# Minibinder mutations against ribose 5-phosphate isomerase B

The target is ribose 5-phosphate isomerase B from Myxococcota.

Target sequence: MTDKKLSETLALGADHGGFRLKNLIKGELVARGYTVVDLGTNDEASVDYPDYGHEAAKGIVAGTFSRAILVCGTGVGMAIAANRHPGVRAVNCSDTFTARMSRSHNASNVLALGERVVGPSLAMDIVDAWLGSEPSTDPRHVRRVAKLEPS

Starting binder: SELDRLERELETADDEGRAEIYRQLSAILERPGLSKEELRQIFRVSALIVAPSSESDTPQGERNTADALGLWRAAMAVYEQ

Folding the sequences together gives this model.
């Protein structure tokens, strides 16, 4: 058994406007050997996106998830909800550069995507860029990230 | 430890083995005085049951996933106390 399969647990969450993209992402990550926890939703029944944003964020705070990927219509609401939690750094990304930089410079631990904003191929490129980037150990970035928590 | 054993057993468990691991985890979660570290281990083992397997498309596999997610949520509620 390789350490990569057990080194990280990723949460996935979506509302009814984002579950199809979430399920596409889930399938790709499972095929690549990631450990993923799907928080739902999984059908068209109307749900409230903050419930999923909060649950993913709580898991990160407790250390049960290392990172989360959240999907709604635009991704904006998911990022807002997740960012209510101290230690959670959620970003809504529509391009690979922002996704990569959010990891390296900002130590983001939640990626928010909009199913109405990005197509499936771009979404996977963004996910790959985000998962493949590590937070910088440069003292400047470490210091700035620490200042994100209100005093 | 008991949780260490269950985690090792999960590595080779089929659907029925996963259901048995779930039942044992559920019983452990009802005990008083669980440490944060024990709760984190319950989270980890539950998450591994929830994670989809290409070989677990059966009704039992779907039930195991739903049960394990419910267990994860129950453990989170205890953890937040």
């Amino acid at each position: 058994m390789t350490d990569k399969k057990l080194s990280e647990t990723l949460a996935l969450g979506a509302d009814h406007g984002g579950f199809r993209l979430k399920n596409l992402i889930k399938g790709e990550l499972v095929a690549r050997g990631y450990t993923v926890v799907d928080l739902g939703t999984n059908d068209e029944a109307s749900v409230d996106y903050p419930d999923y944003g909060h649950e993913a964020a709580k898991g990160i705070v407790a250390g049960t998830f290392s990172r989360a990927i959240l999907v709604c219509g635009t991704g904006v609401g998911m990022a807002i909800a997740a960012n209510r939690h101290p230690g959670v750094r959620a970003v809504n990304c529509s391009d690979t550069f922002t996704a990569r930089m959010s990891r390296s410079h900002n130590a983001s631990n939640v990626l928010a995507l909009g199913e109405r904003v990005v197509g499936p191929s771009l979404a996977m490129d963004i996910v790959d860029a985000w998962l493949g980037s590590e937070p910088s150990t440069d003292p400047r970035h470490v210091r700035r990230v620490a200042k994100l928590e209100p005093s | 430890s008991e949780l260490d054993r269950l985690e090792r057993e999960l590595e080779t468990a089929d659907d029925e083995g996963r259901a048995e691991i779930y039942r044992q985890l559920s019983a452990i979660l009802e005990r008083p005085g669980l440490s944060k570290e024990e709760l984190r281990q319950i989270f980890r083992v539950s998450a591994l049951i929830v994670a989809p397997s290409s070989e677990s498309d059966t009704p039992q596999g779907e039930r195991n996933t739903a049960d394990a997610l419910g267990l994860w949520r129950a453990a989170m509620a205890v953890y937040e106390q």

Every structure and binding outcome here is a computed prediction, with nothing measured in an experiment.

## The target's Glu55 to Phe65 stretch

What happens when the starting binder takes glutamate in place of Gly17, lysine in place of Arg40 and alanine in place of Phe43?

Predicted binding is much stronger, and this candidate becomes the template, the design on which further mutations are made. In the binder's third helix, Arg40 hydrogen-bonds to the backbone of target Ala62 and Phe43 rests against target Thr64, whereas their replacements only graze those residues. Position 17, in the second helix, has no lasting target contact either way. Binder Trp72 gains a contact with target Leu39, so less bulk nearby may let it settle better, but no single mutation can take the credit.

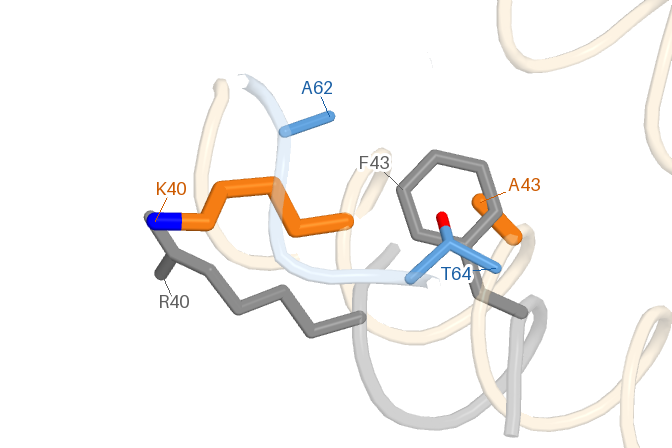
Alanine in place of Phe43 and lysine in place of Arg40 near target Ala62 and Thr64, with old side chains gray, new ones orange and target residues blue. In every panel, a dashed line is a polar contact in that particular model; the text counts only contacts that most of the models share.

How does isoleucine in place of Met76 fare in the binder's fourth helix?

It ranks about level with the template, which keeps methionine. Met76 lies against target Lys58 and Ala62, while the shorter, branched isoleucine holds only Lys58. The Ala62 contact seems dispensable at this position.

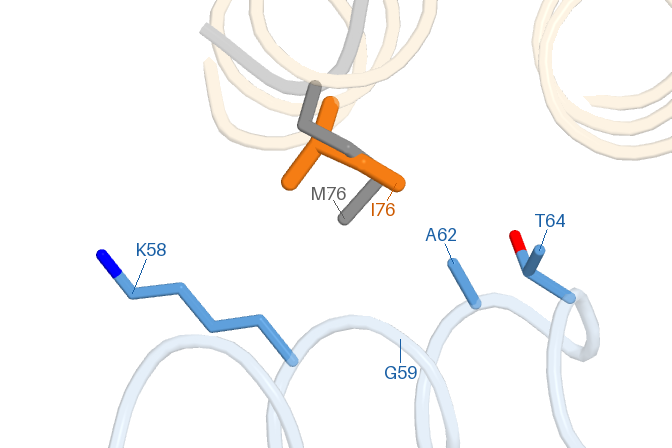
Isoleucine in place of Met76, with target Lys58, Gly59, Ala62 and Thr64.

What about histidine in place of Arg73, in the same helix?

Predicted binding is far weaker, so arginine stays. Arg73 lies along target Glu55, forms a salt bridge with it and hydrogen-bonds to the backbone of target Leu39. The histidine candidate cannot be placed reliably on the target. Being shorter and mostly uncharged, histidine probably cannot supply those interactions.

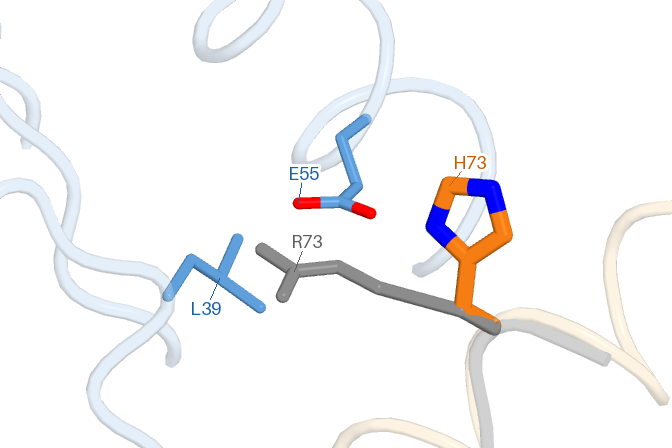
Histidine in place of Arg73, overlaid on the template's pose, with target Leu39 and Glu55.

Does leucine in place of Tyr79 make a difference?

The ranking is essentially unchanged, and the mutation is not kept. Near the binder's C-terminus, tyrosine covers target Ala62, which leucine only brushes. Binder Lys40 moves into closer contact with Ala62 and may make up the difference.

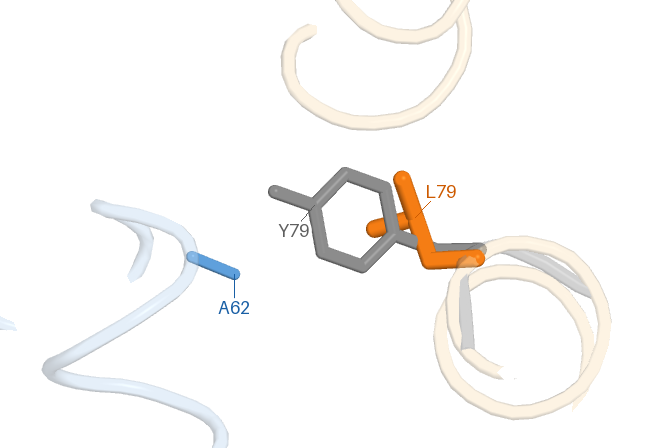
Leucine in place of Tyr79, beside target Ala62.

How does the fourth helix take valine in place of Leu69, isoleucine in place of Tyr79 and aspartate in place of Glu80?

This candidate ranks far lower and is dropped. The light contact at position 69 shifts from target Asp38 and Leu39 to Val37 and Asp38. Ile79 loses Ala62, while Asp80 preserves the salt bridge that Glu80 makes with target Lys58. Valine, isoleucine and aspartate all favor helices less than leucine or glutamate do, which may contribute, but their effects cannot be separated.

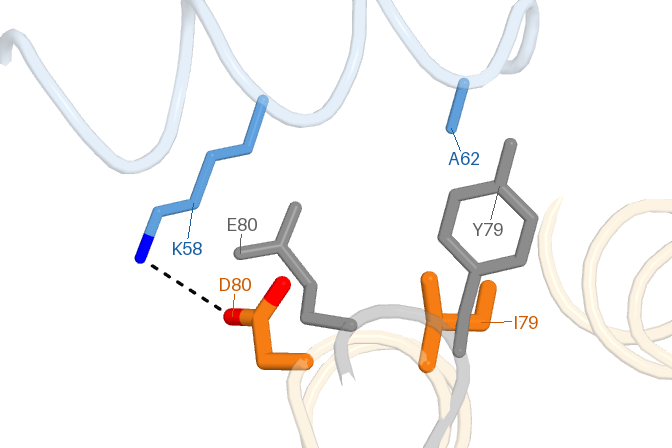
Aspartate in place of Glu80 and isoleucine in place of Tyr79, with target Lys58 and Ala62.

## The binder's third helix and its surroundings

What comes of glutamine in place of the binder's own Glu55?

Predicted binding stays about the same, as does the template. Neither side chain has a stable target contact, so the charge apparently matters little.

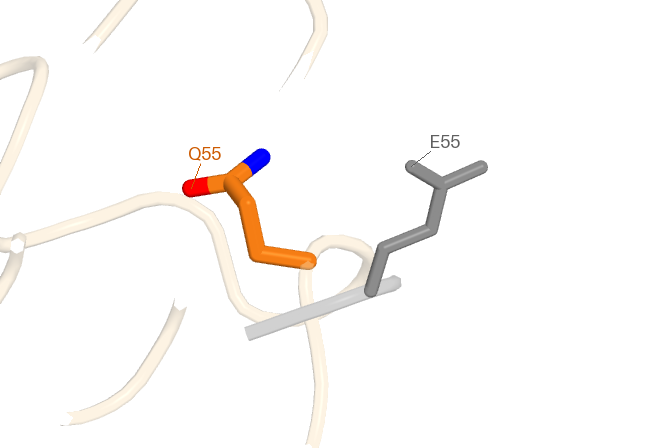
Glutamine in place of binder Glu55, with no target residue near enough to draw.

And lysine in place of Pro52, a few residues earlier?

Predicted binding is stronger, and this candidate is the new template. Proline sits against target Val30. Lysine makes no persistent target contact, but binder Glu55 now meets Val30 instead. Removing proline's rigid ring may let this end of the helix adjust, a likelier explanation than any direct interaction of the lysine.

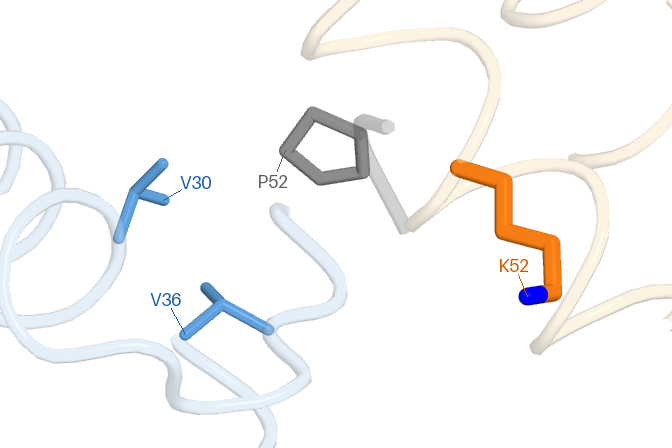
Lysine in place of Pro52, with target Val30 and Val36.

What does threonine in place of Val50 do?

The candidate ranks much as the template does, and valine remains. Both side chains lean on Val37 in a target strand. Threonine has nearly valine's shape, which seems enough despite its polar hydroxyl.

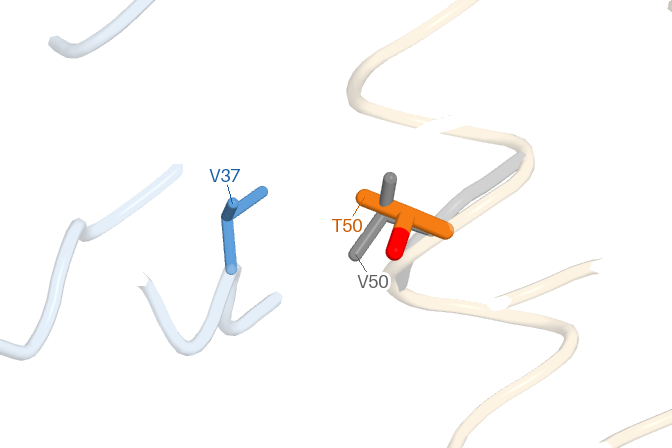
Threonine in place of Val50, beside target Val37.

Next door, what is the effect of arginine in place of Ala51?

It ranks far lower and is set aside. Alanine's methyl group skims target Thr35, Val36 and Val37, while the arginine candidate has no dependable bound arrangement. A long, charged side chain probably has no room so close to the strand.

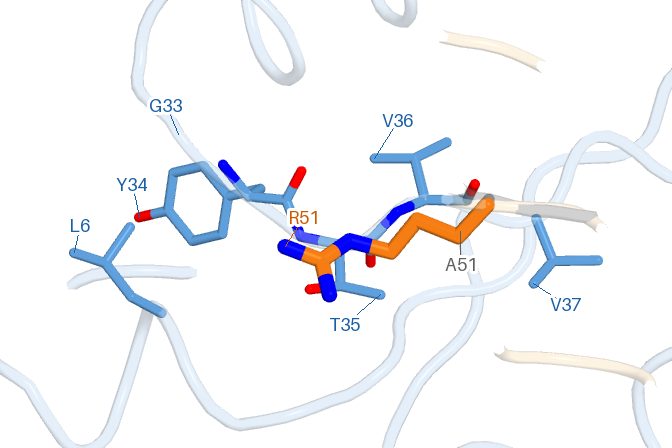
Arginine in place of Ala51, overlaid on the template's pose, with target residues including Thr35, Val36 and Val37.

How do alanine in place of Glu37, alanine in place of Gly70 and isoleucine in place of Met76 fare together?

Predicted binding hardly moves, and none is carried forward. Binder positions 37 and 70, in the third and fourth helices, make no sustained target contact before or after. Ile76 again keeps target Lys58 and gives up Ala62, against which binder Lys40 now settles.

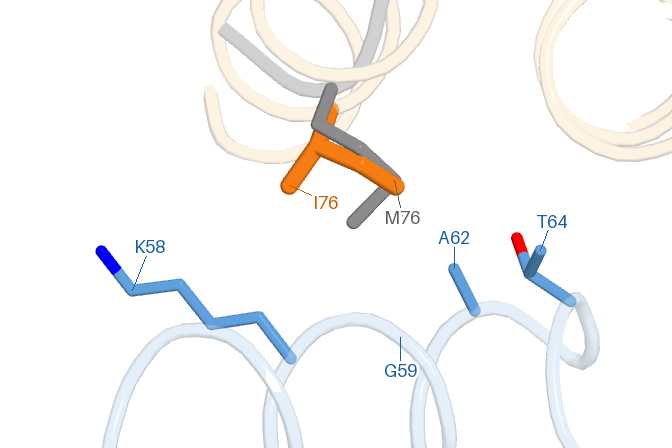
Isoleucine in place of Met76, shown with target Lys58, Gly59, Ala62 and Thr64.

With Lys52 in the template, what does glutamine in place of binder Glu55 do?

Once more the ranking is similar, and glutamate stays. Both residues lie against target Val30. Valine has no charge to pair with, so the contact presumably depends on the length and shape they share.

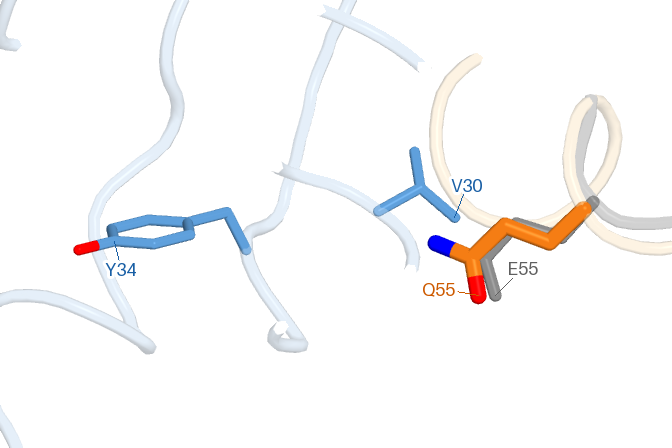
Glutamine in place of binder Glu55, with target Val30 and Tyr34.

What about methionine in place of Ala51?

Predicted binding is much weaker, and alanine is retained. Methionine makes fuller contact with target Thr35 and Val36, but binder Glu55 loses target Val30 and binder Trp72 loses target Leu39. Since uncharged methionine and charged arginine both rank far lower, size is the likely problem: extra bulk here may lever the binder out of position.

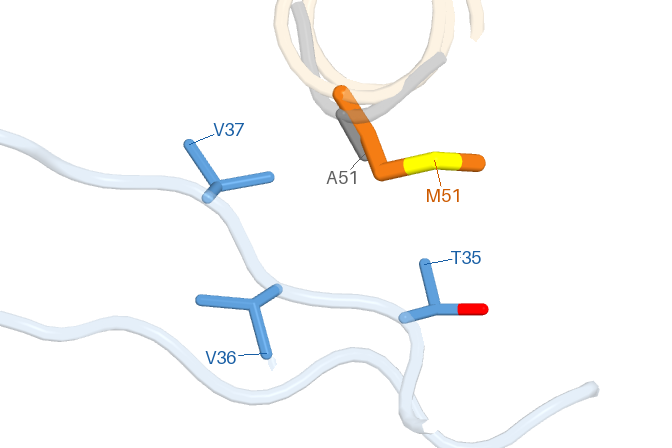
Methionine in place of Ala51, with target Thr35, Val36 and Val37.

## The target's Thr64 loop and neighboring strand

What follows from methionine in place of Lys40?

The candidate ranks lower, so lysine stays. Lys40 grazes target Ala62, and methionine grazes both Ala62 and Thr64, while binder Trp72 loses target Leu39. Methionine may disturb how the tryptophan sits, though such faint contacts do not fully explain the result.

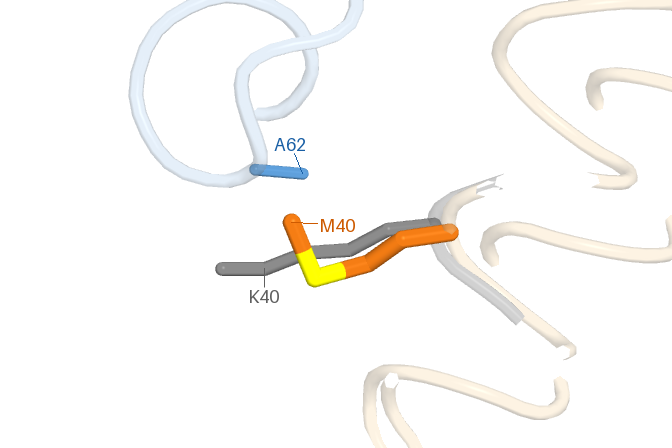
Methionine in place of Lys40, near target Ala62.

How does asparagine in place of Trp72, in the fourth helix, compare?

Predicted binding is far weaker, and the template keeps tryptophan. Its broad ring system nestles among target Leu39, Glu55, Gly59, Thr64 and Phe65, and it hydrogen-bonds to Thr64. Asparagine retains only a faint touch on Thr64. A small polar side chain presumably leaves this partly hydrophobic site unfilled.

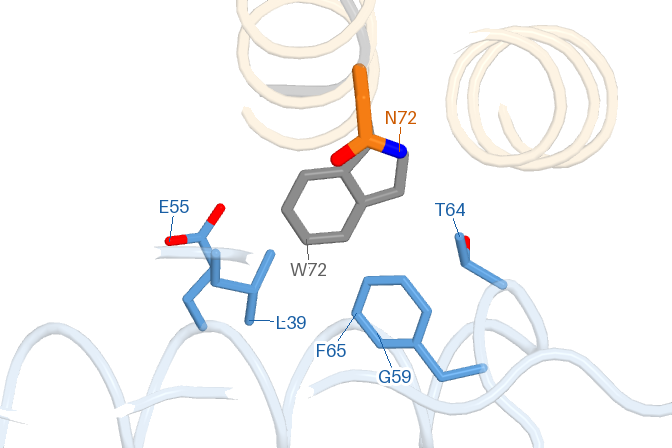
Asparagine in place of Trp72, with target Leu39, Glu55, Gly59, Thr64 and Phe65.

What if the third helix has threonine in place of Ala43, tryptophan in place of Leu48 and aspartate in place of Val50?

The combination ranks lower and is not adopted. Thr43 sits closer against target Thr64 than alanine does and adds a hydrogen bond to it. Leu48 brushes target Thr9 and Thr35, and tryptophan only Thr35. Asp50 still meets target Val37, now setting a charge against a hydrophobic side chain. Binder Ala51 presses closer to target Thr35, while Trp72 loses target Leu39. The buried charge or the added bulk could outweigh the new hydrogen bond, but no mutation is tested alone.

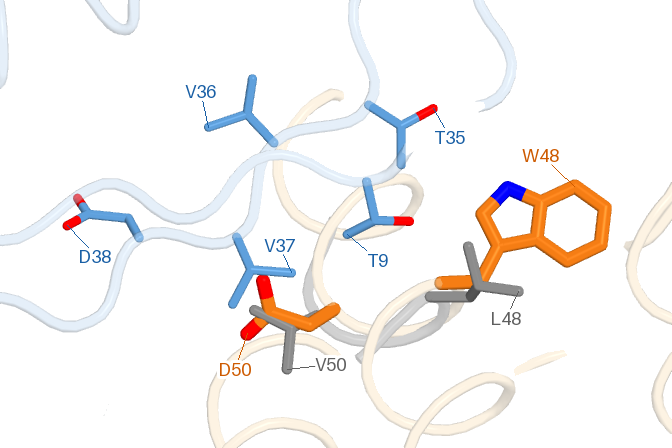
Aspartate in place of Val50 and tryptophan in place of Leu48, with target Thr9 and Thr35 through Asp38.

What does alanine in place of binder Glu37 do by itself?

Predicted binding is about the same, and the template stands. Neither residue engages the target in any lasting way, consistent with the earlier combination that includes this mutation.

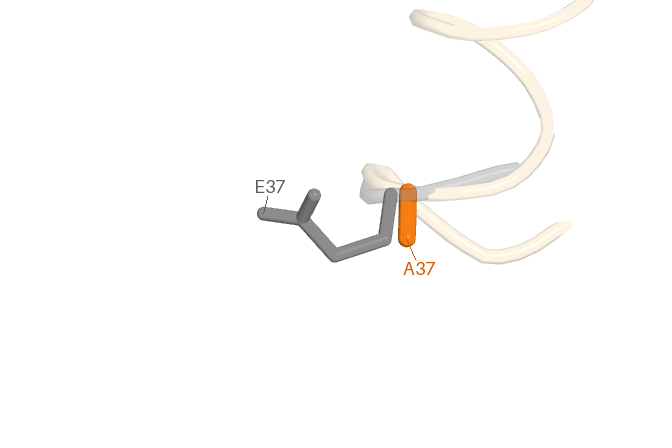
Alanine in place of binder Glu37, with no target residue close enough to show.

## The interface as a whole

Which design ranks highest overall?

It is the template carrying Glu17, Lys40, Ala43 and Lys52. Its predicted binding is much stronger than the starting binder's, and its interface is modelled with confidence.

Its sequence: SELDRLERELETADDEERAEIYRQLSAILERPGLSKEELKQIARVSALIVAKSSESDTPQGERNTADALGLWRAAMAVYEQ

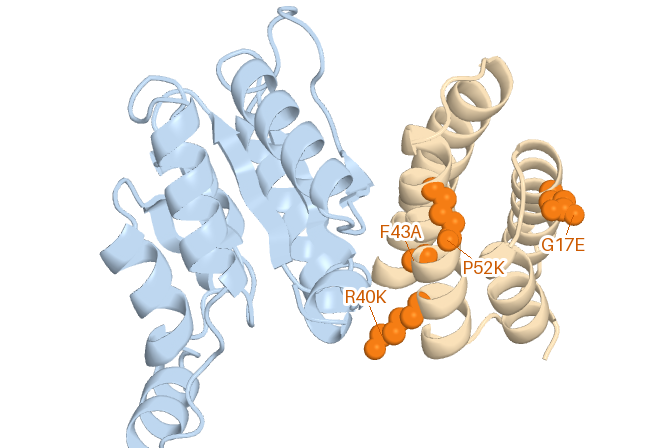
The final complex, with the target pale blue, the binder pale orange and side chains that differ from the start as orange spheres.

What does this target want from a binder?

The predictions favor two anchors on the binder's fourth helix. Position 72 calls for a large aromatic side chain, here tryptophan, between target Leu39, Gly59, Thr64 and Phe65. Position 73 calls for arginine's reach and positive charge, to engage target Glu55 and the Leu39 backbone. Binder Met76, Tyr79 and Glu80 extend the interface over target Lys58 and Ala62. Isoleucine at 76 or leucine at 79 is tolerated, but the combination of Val69, Ile79 and Asp80 is disfavored.

On the third helix, the predictions favor a valine-shaped residue at 50 against target Val37, a small one at 51, and lysine over proline at 52, with glutamate or glutamine at 55 meeting target Val30. Lysine is preferred to methionine at 40, and Ala43 has support only as part of a group of mutations. Above all, the predictions argue against shrinking either anchor or adding bulk at 51. Added local contacts deserve caution too, since several candidates that gain them lose the contact between binder Trp72 and target Leu39 and rank lower.